# Mutating a minibinder against a Chloroflexota phosphoribosyltransferase

Our target is a phosphoribosyltransferase from Chloroflexota.

Target sequence: MGLGEALAIPFAHFVRSLAWPVEAVIPIPLSPKRYQERGYNQVALVAYPLALHLQLPYLSQALRRVRETRSQVGLSAQDRRQNVRDAFEARSEWVRGKSVLLVDDVATTGATLSSASEALLSAGAARVYAVTLARSHHFSGGTYDA

Starting binder: MKYRYVAVSIEEEFAGNDLEEVLEAVEESGAPLKGLIFNAKDDKPYTEEEVEELKEKFREAFKNL

Structure prediction before any mutation:
């Protein structure tokens, strides 16, 4: 049992209370480089248990990050949007005509969420809803990206 | 007034029509646990009453942590 599992039940209750007509759960993917460095997508620690509790398909391959992006620390809002433009591709056969739930954790900015949502909509998703569940870095000892 | 983006913690809600501003506000609050609620198509923006309801739903879900 991991920390993501401990939060999964309350998070699922929260998401269920939103009453969104979602048909699948899609995690924000890591870039290929970061996936090679870590060996897993830490967003799955939140998104996979959520999908199980919602009894929805978990479509981890429906969305891929296809471009490396640089750190967004210190970038303006415009520069953050440009940094992640076209960074994602969605697979139309998985999302076309569906309302989908995009899930993320503490590591993603608004520009990243917008870019991923645009990729899903461009591939034909009927609607994209997004939720995040993030914990403060101060709560866990204060280590930031660097 | 209606808002496209809502971020919540157990104690506070933040709403707006600029996603980066909403995320920055909830991050600056320092809350140990927070969530974002986002509808990318923007057909159904949230009223102030709905924003407060979302925060209460979040609080209720996480009150025992």
């Amino acid at each position: 049992m991991g920390l993501g599992e401990a939060l999964a039940i309350p998070f699922a209750h929260f998401v269920r209370s939103l009453a969104w007509p979602v048909e699948a759960v899609i995690p924000i993917p890591l870039s290929p480089k970061r996936y090679q460095e870590r060996g897993y997508n830490q967003v799955a620690l939140v998104a996979y248990p959520l999908a199980l509790h919602l009894q929805l398909p978990y479509l981890s391959q429906a969305l891929r990050r296809v471009r490396e992006t640089r750190s967004q620390v210190g970038l303006s809002a415009q520069d953050r949007r440009q940094n992640v433009r076209d960074a994602f591709e969605a697979r139309s056969e998985w999302v076309r005509g569906k309302s989908v739930l995009l899930v993320d954790d503490v590591a993603t900015t608004g520009a990243t969420l917008s870019s991923a949502s645009e990729a899903l909509l461009s591939a034909g998703a009927a609607r994209v809803y997004a939720v995040t569940l993030a914990r403060s870095h101060h709560f866990s000892g204060g280590t930031y990206d660097a | 007034m209606k808002y496209r983006y809502v971020a919540v913690s157990i104690e506070e809600e933040f709403a707006g029509n600029d996603l980066e501003e909403v995320l920055e506000a909830v991050e600056e609050s320092g809350a140990p646990l927070k969530g974002l609620i986002f509808n990318a198509k923007d057909d159904k923006p949230y009223t102030e009453e709905e924003v407060e309801e979302l925060k209460e739903k979040f609080r209720e879900a996480f009150k025992n942590l």

Every structure and binding effect we discuss is a computed prediction, and none has been measured.

## Trial 1: A31S

We begin with A31S, which is predicted to bind worse than the starting design. Binder Ala31 sits in a loop and only grazes target Ser136. Serine does the same, so its hydroxyl finds no new partner across the interface. The contacts don't explain the drop, and the starting design remains our incumbent.

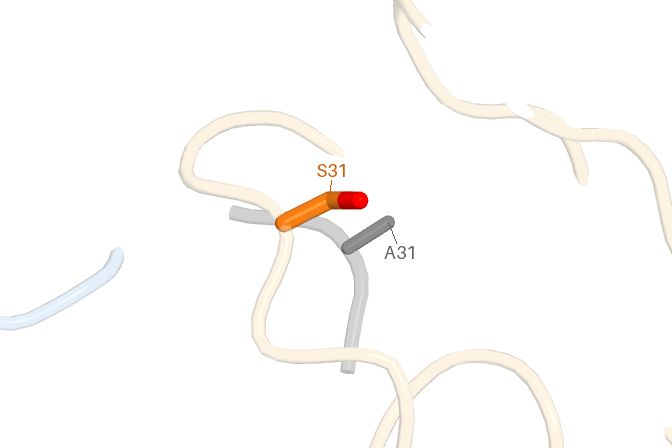
A31S, with the old side chain gray and the new one orange; target residues, blue in close-ups, are too distant to appear here. The close-ups each come from a single predicted structure, whose polar contacts are dashed; the discussion ignores those that don't recur across predictions.

## Trial 2: K44G+F58H

K44G+F58H is a far poorer predicted binder, and we discard it. Binder Lys44, in a loop, has no steady target partner, whereas Phe58, on the binder's second helix, rests against target Phe14 and Leu133. The variant cannot be placed reliably on the target. A polar histidine may suit that greasy patch badly, but glycine could also loosen the loop, and we can't separate the two.

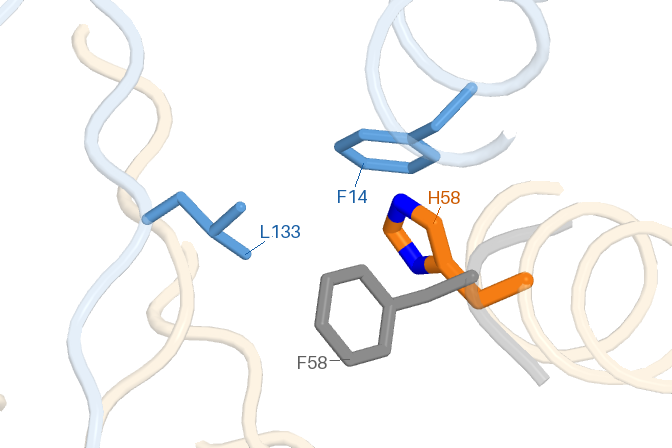
F58H near target Phe14 and Leu133, with the variant laid onto the earlier design's pose.

## Trial 3: K34Y

K34Y is predicted to improve binding and becomes the incumbent. Position 34 lies on the binder's third strand. Lysine and tyrosine both touch target Ala134 and pair with it through a backbone hydrogen bond. The differences appear nearby: the backbone of binder Ala31 gains a hydrogen bond to target Ser136, while that of binder Leu36 loses one to target Thr132. Tyrosine is comfortable in strands and may help this segment settle, though that is an inference.

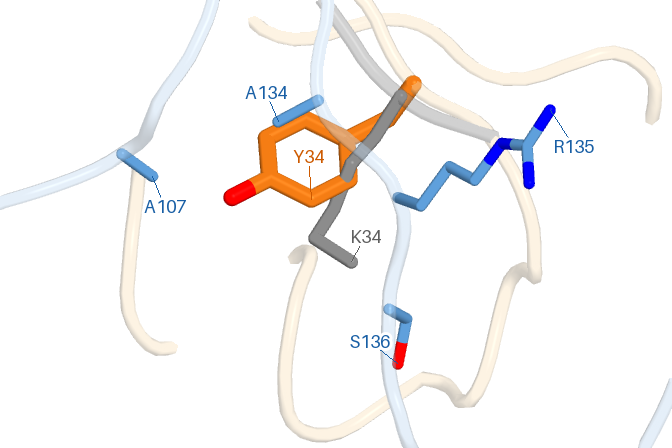
K34Y beside target Ala107, Ala134, Arg135 and Ser136.

## Trial 4: F38M+V51I

With F38M+V51I, predicted affinity is much lower, so the incumbent stays. Binder Phe38, also on the third strand, pairs with the backbone of target Ala130 and lies against both that residue and target Leu113. Binder Val51, on the second helix, makes no lasting target contact. The variant has no dependable binding geometry. Flexible methionine may be a poor substitute for a flat ring, although the larger isoleucine could also disturb the binder's fold.

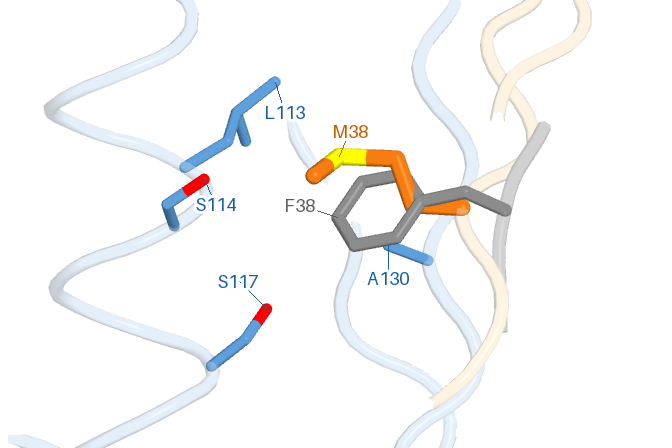
F38M overlaid on the earlier pose, with target Leu113, Ser114, Ser117 and Ala130.

## Trial 5: F38L+A61M

F38L+A61M scores far below the incumbent and is dropped. Again the ring facing target Leu113 and Ala130 is gone, and again the modelled complex is uncertain. Meanwhile, methionine adds bulk to the second helix, where binder Ala61 meets target Phe14. Hydrophobicity alone may not be enough at binder position 38, but neither replacement there comes without a second mutation.

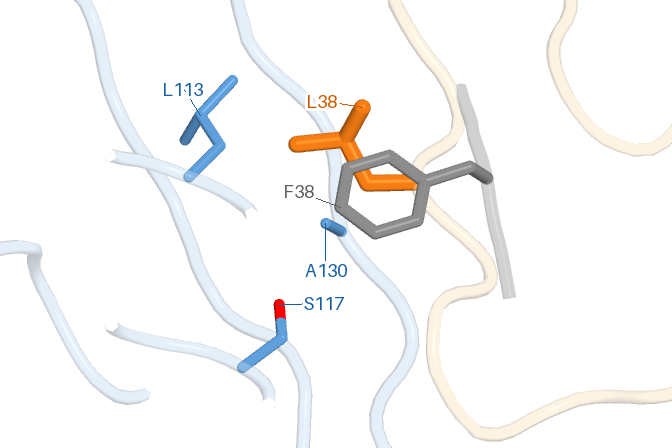
F38L overlaid on the earlier pose, with target Leu113, Ser117 and Ala130.

## Trial 6: Y34F+K57N

Now take Y34F+K57N, which is predicted to impair binding severely. Binder Phe34 still touches target Ala134, but their backbone hydrogen bond disappears. On the second helix, binder Lys57 lies along target Phe14 and Ser17 and hydrogen-bonds to the serine's backbone. Asparagine still bonds to that serine but no longer reaches the phenylalanine, plausibly because it lacks lysine's long carbon chain. Either loss could matter, and we keep neither mutation.

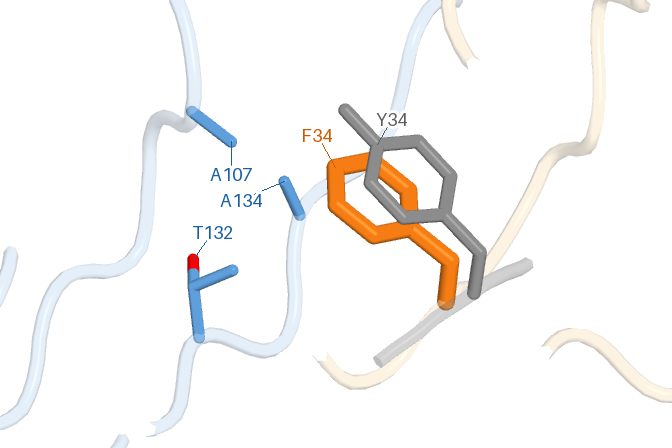
Y34F beside target Ala107, Thr132 and Ala134.

## Trial 7: K44E

K44E leaves predicted affinity about the same. Where the binder's loop lysine has no regular partner, glutamate forms a salt bridge with target Arg127. Binder Phe62 also gains contact with target Leu7, while binder Ala31 loses its hydrogen bond to target Ser136. These changes may cancel, or the salt bridge may be worth little in competition with water. The incumbent is unchanged.

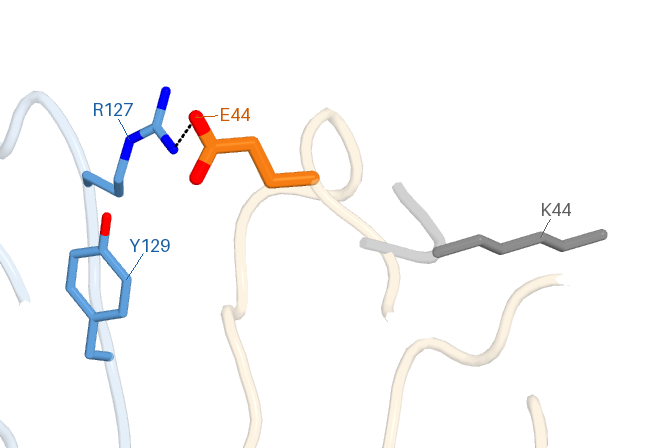
K44E with target Arg127 and Tyr129, the old binder laid onto the new pose.

## Trial 8: F58Y

F58Y is predicted to bind far worse, and we leave it behind. It adds only a hydroxyl to the binder ring that meets target Phe14 and Leu133, yet no trustworthy arrangement of the complex emerges. This time we can assign the effect to one position. The likely reason, which also fits histidine there, is that this snug, nonpolar site accommodates polar groups poorly.

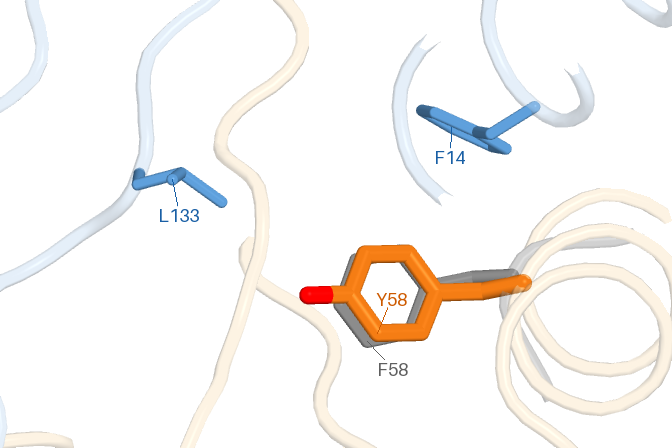
F58Y beside target Phe14 and Leu133.

## Trial 9: P32E+F58H

Predicted affinity falls steeply with P32E+F58H, so the incumbent holds. Binder Pro32, in the loop before the third strand, shares a backbone hydrogen bond with target Ser136, and glutamate could make that loop floppier. Histidine again replaces the ring facing target Phe14 and Leu133. The variant's placement is too uncertain to read contacts from. F58Y makes us suspect the histidine, without clearing the glutamate.

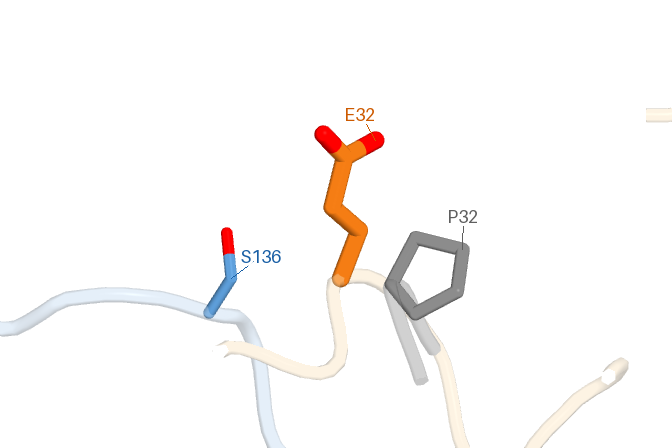
P32E beside target Ser136.

## Trial 10: G35H

G35H scores far below the incumbent and is not kept. Binder Gly35, on the third strand, just brushes target Thr132. Histidine hydrogen-bonds to that residue's backbone and reaches target Phe11, Phe14 and Leu133. But notice the cost: binder Phe58 loses its contact with target Leu133. A bulky, polar ring seems to intrude on existing hydrophobic packing, so added contacts need not mean a better fit.

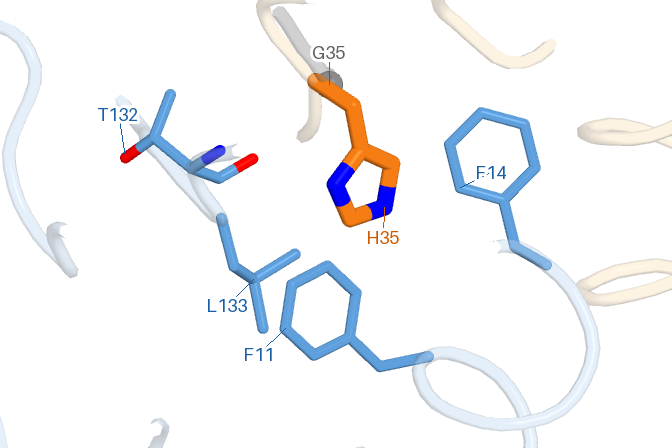
G35H among target Phe11, Phe14, Thr132 and Leu133.

## Trial 11: L23M+Y34F

L23M+Y34F is a poorer predicted binder, and we set it aside. On the first helix, binder Leu23 skims target Thr109 and Gly110, while methionine skims only the glycine. Here binder Phe34 keeps its backbone bond and contact with target Ala134 and also meets target Thr132. Binder Leu65 picks up target Leu7 as well. These contacts offer no clear explanation, and although both variants carrying Y34F fall short, neither isolates it.

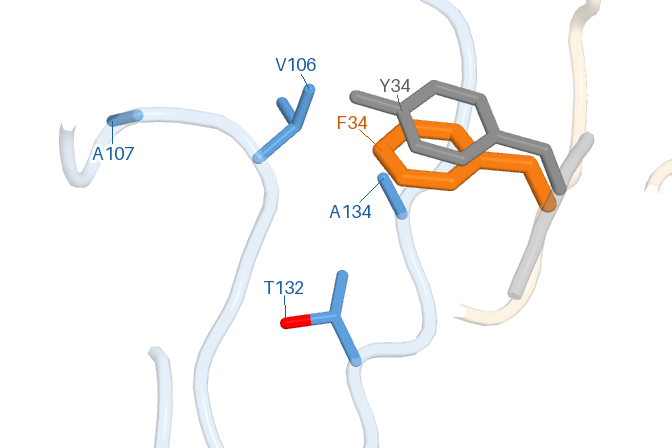
Y34F with target Val106, Ala107, Thr132 and Ala134.

## Trial 12: A40M

A40M is predicted to bind about as well as the incumbent, which stays. Binder Ala40, in the loop after the third strand, touches target Val128 and pairs with its backbone. Methionine preserves the hydrogen bond but leans on target Ser117 instead, and binder Leu65 gains contact with target Leu7. There appears to be room for a longer side chain here, with little reward for filling it.

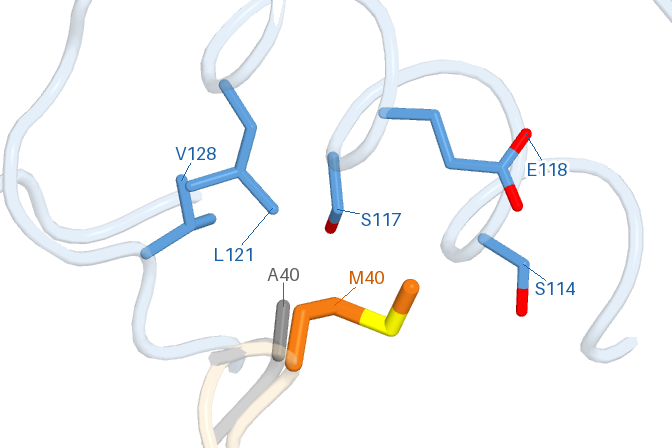
A40M among target Ser114, Ser117, Glu118, Leu121 and Val128.

## Trial 13: P32D+K41E

P32D+K41E is predicted to impair binding, and neither mutation goes forward. Binder Asp32 retains proline's backbone bond to target Ser136, but neighbouring Ala31 loses its own. In the loop beyond the strand, binder Lys41 touches target Leu121 and hydrogen-bonds to the backbone of target Ala126. Glutamate keeps the leucine contact and meets target Arg127, but gives up that bond, perhaps because its carboxylate cannot donate to a backbone carbonyl. Either missing bond might contribute.

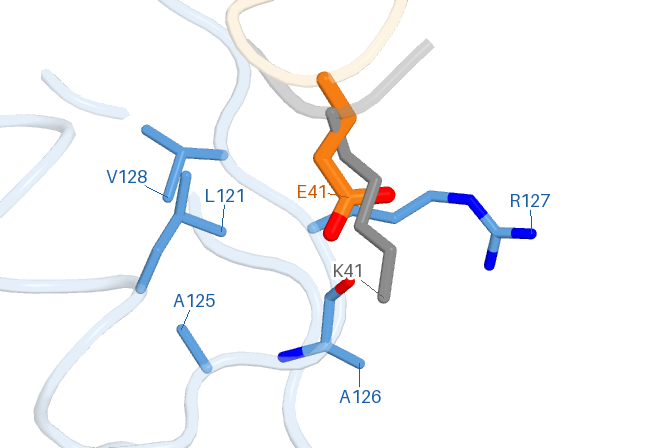
K41E with target Leu121, Ala125, Ala126, Arg127 and Val128.

## Trial 14: G35A

With G35A, predicted affinity is higher, and we have a new incumbent that also carries K34Y. In place of glycine's faint contact with target Thr132, binder Ala35 sits against target Phe14. Elsewhere, binder Glu27 gains a hydrogen bond to the backbone of target His137, and binder Phe62 reaches target Leu7. Compare this with histidine: a methyl group probably fills a small hydrophobic space without crowding its neighbours. It may also stiffen the strand.

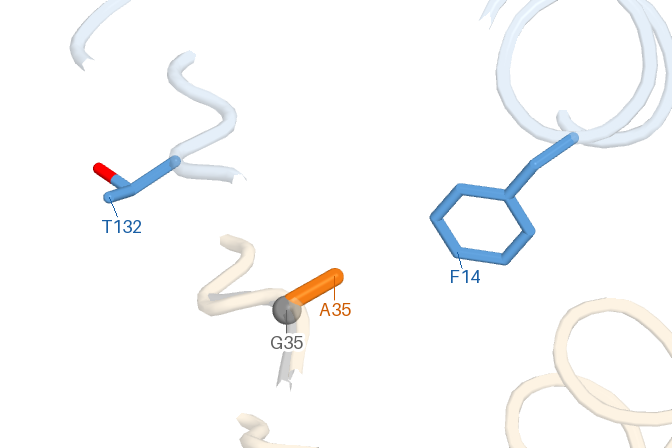
G35A beside target Phe14 and Thr132.

## Trial 15: F62I

F62I scores below the incumbent, so phenylalanine stays. From the second helix, binder Phe62 spreads across target Leu7, Pro10, Phe11 and Leu133. Isoleucine manages only a glancing contact with the proline. It is hydrophobic too, but its shorter, branched shape apparently cannot span the surface that the ring covers.

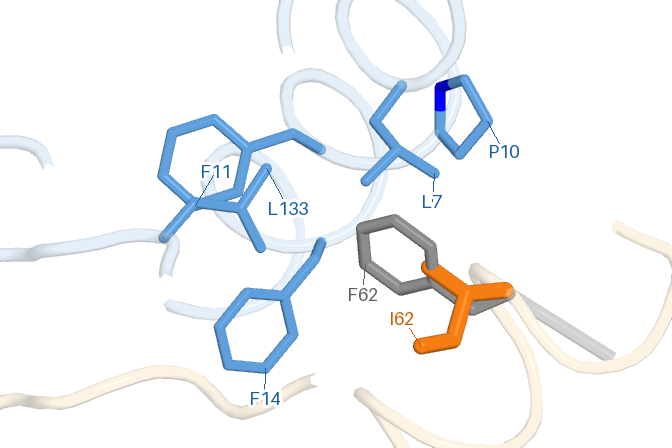
F62I among target Leu7, Pro10, Phe11, Phe14 and Leu133.

## Trial 16: K44E+L65E

K44E+L65E is predicted to bind better, and both mutations join the incumbent. Binder Glu44 again makes the salt bridge to target Arg127 that lysine cannot, while binder Asp42 loses its bridge to that arginine. At the binder's C-terminus, Glu65 keeps leucine's contact with target Leu7 and adds target Pro10, presumably through its methylene groups.

Elsewhere, binder Glu20 gains contact with target Gly110, and binder Phe62 with target Phe14. Target Ser136 gains a hydrogen bond with the backbone of binder Glu27 and loses the one with binder Pro32. Since K44E alone makes little difference, it is tempting to credit L65E. However, that comparison predates G35A, and L65E is never tried alone, so the gain belongs to the pair.

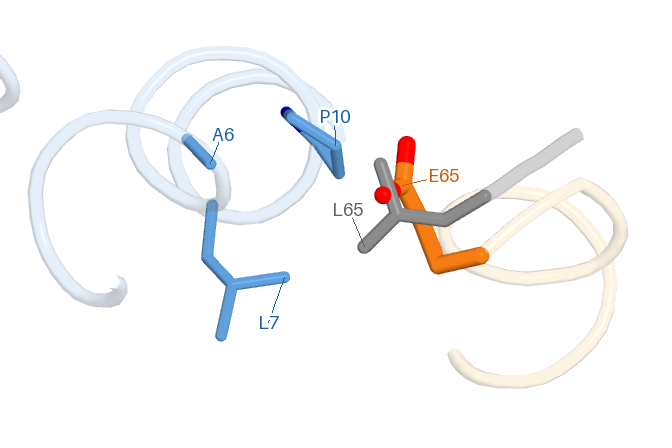
L65E beside target Ala6, Leu7 and Pro10.

## K34Y+G35A+K44E+L65E

Our best design overall carries K34Y+G35A+K44E+L65E. It is predicted to bind far better than the start, and its interface is modelled with confidence.

Final binder: MKYRYVAVSIEEEFAGNDLEEVLEAVEESGAPLYALIFNAKDDEPYTEEEVEELKEKFREAFKNE

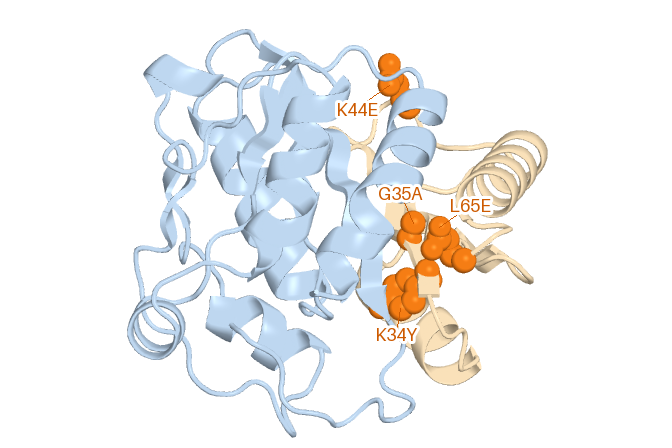
The whole final complex, with the target pale blue, the binder pale orange and the side chains that differ from the start as orange spheres.

So what does this target want? The predictions favor a binder strand and adjoining loop that pair with its backbone, joining binder positions 34, 36, 38 and 40 to target Ala134, Thr132, Ala130 and Val128. Along that stretch, they prefer tyrosine to lysine at 34, and a small, nonpolar alanine to glycine or histidine at 35. Phenylalanine looks safest at 38, on evidence from paired mutations, while 40 accepts alanine or methionine.

They also favor nonpolar rings at binder positions 58 and 62, covering the hydrophobic patch around target Phe14 and Leu133. Around that core, binder Lys41 and Lys57 seem worth keeping as long side chains that donate hydrogen bonds to the target's backbone, though neither is tested alone. Glutamates at binder positions 44 and 65 are favored together, the first facing target Arg127.

The clearest things to avoid in the binder, by these predictions, are a polar ring at 58, a bulky polar residue at 35 and a shorter, branched side chain at 62.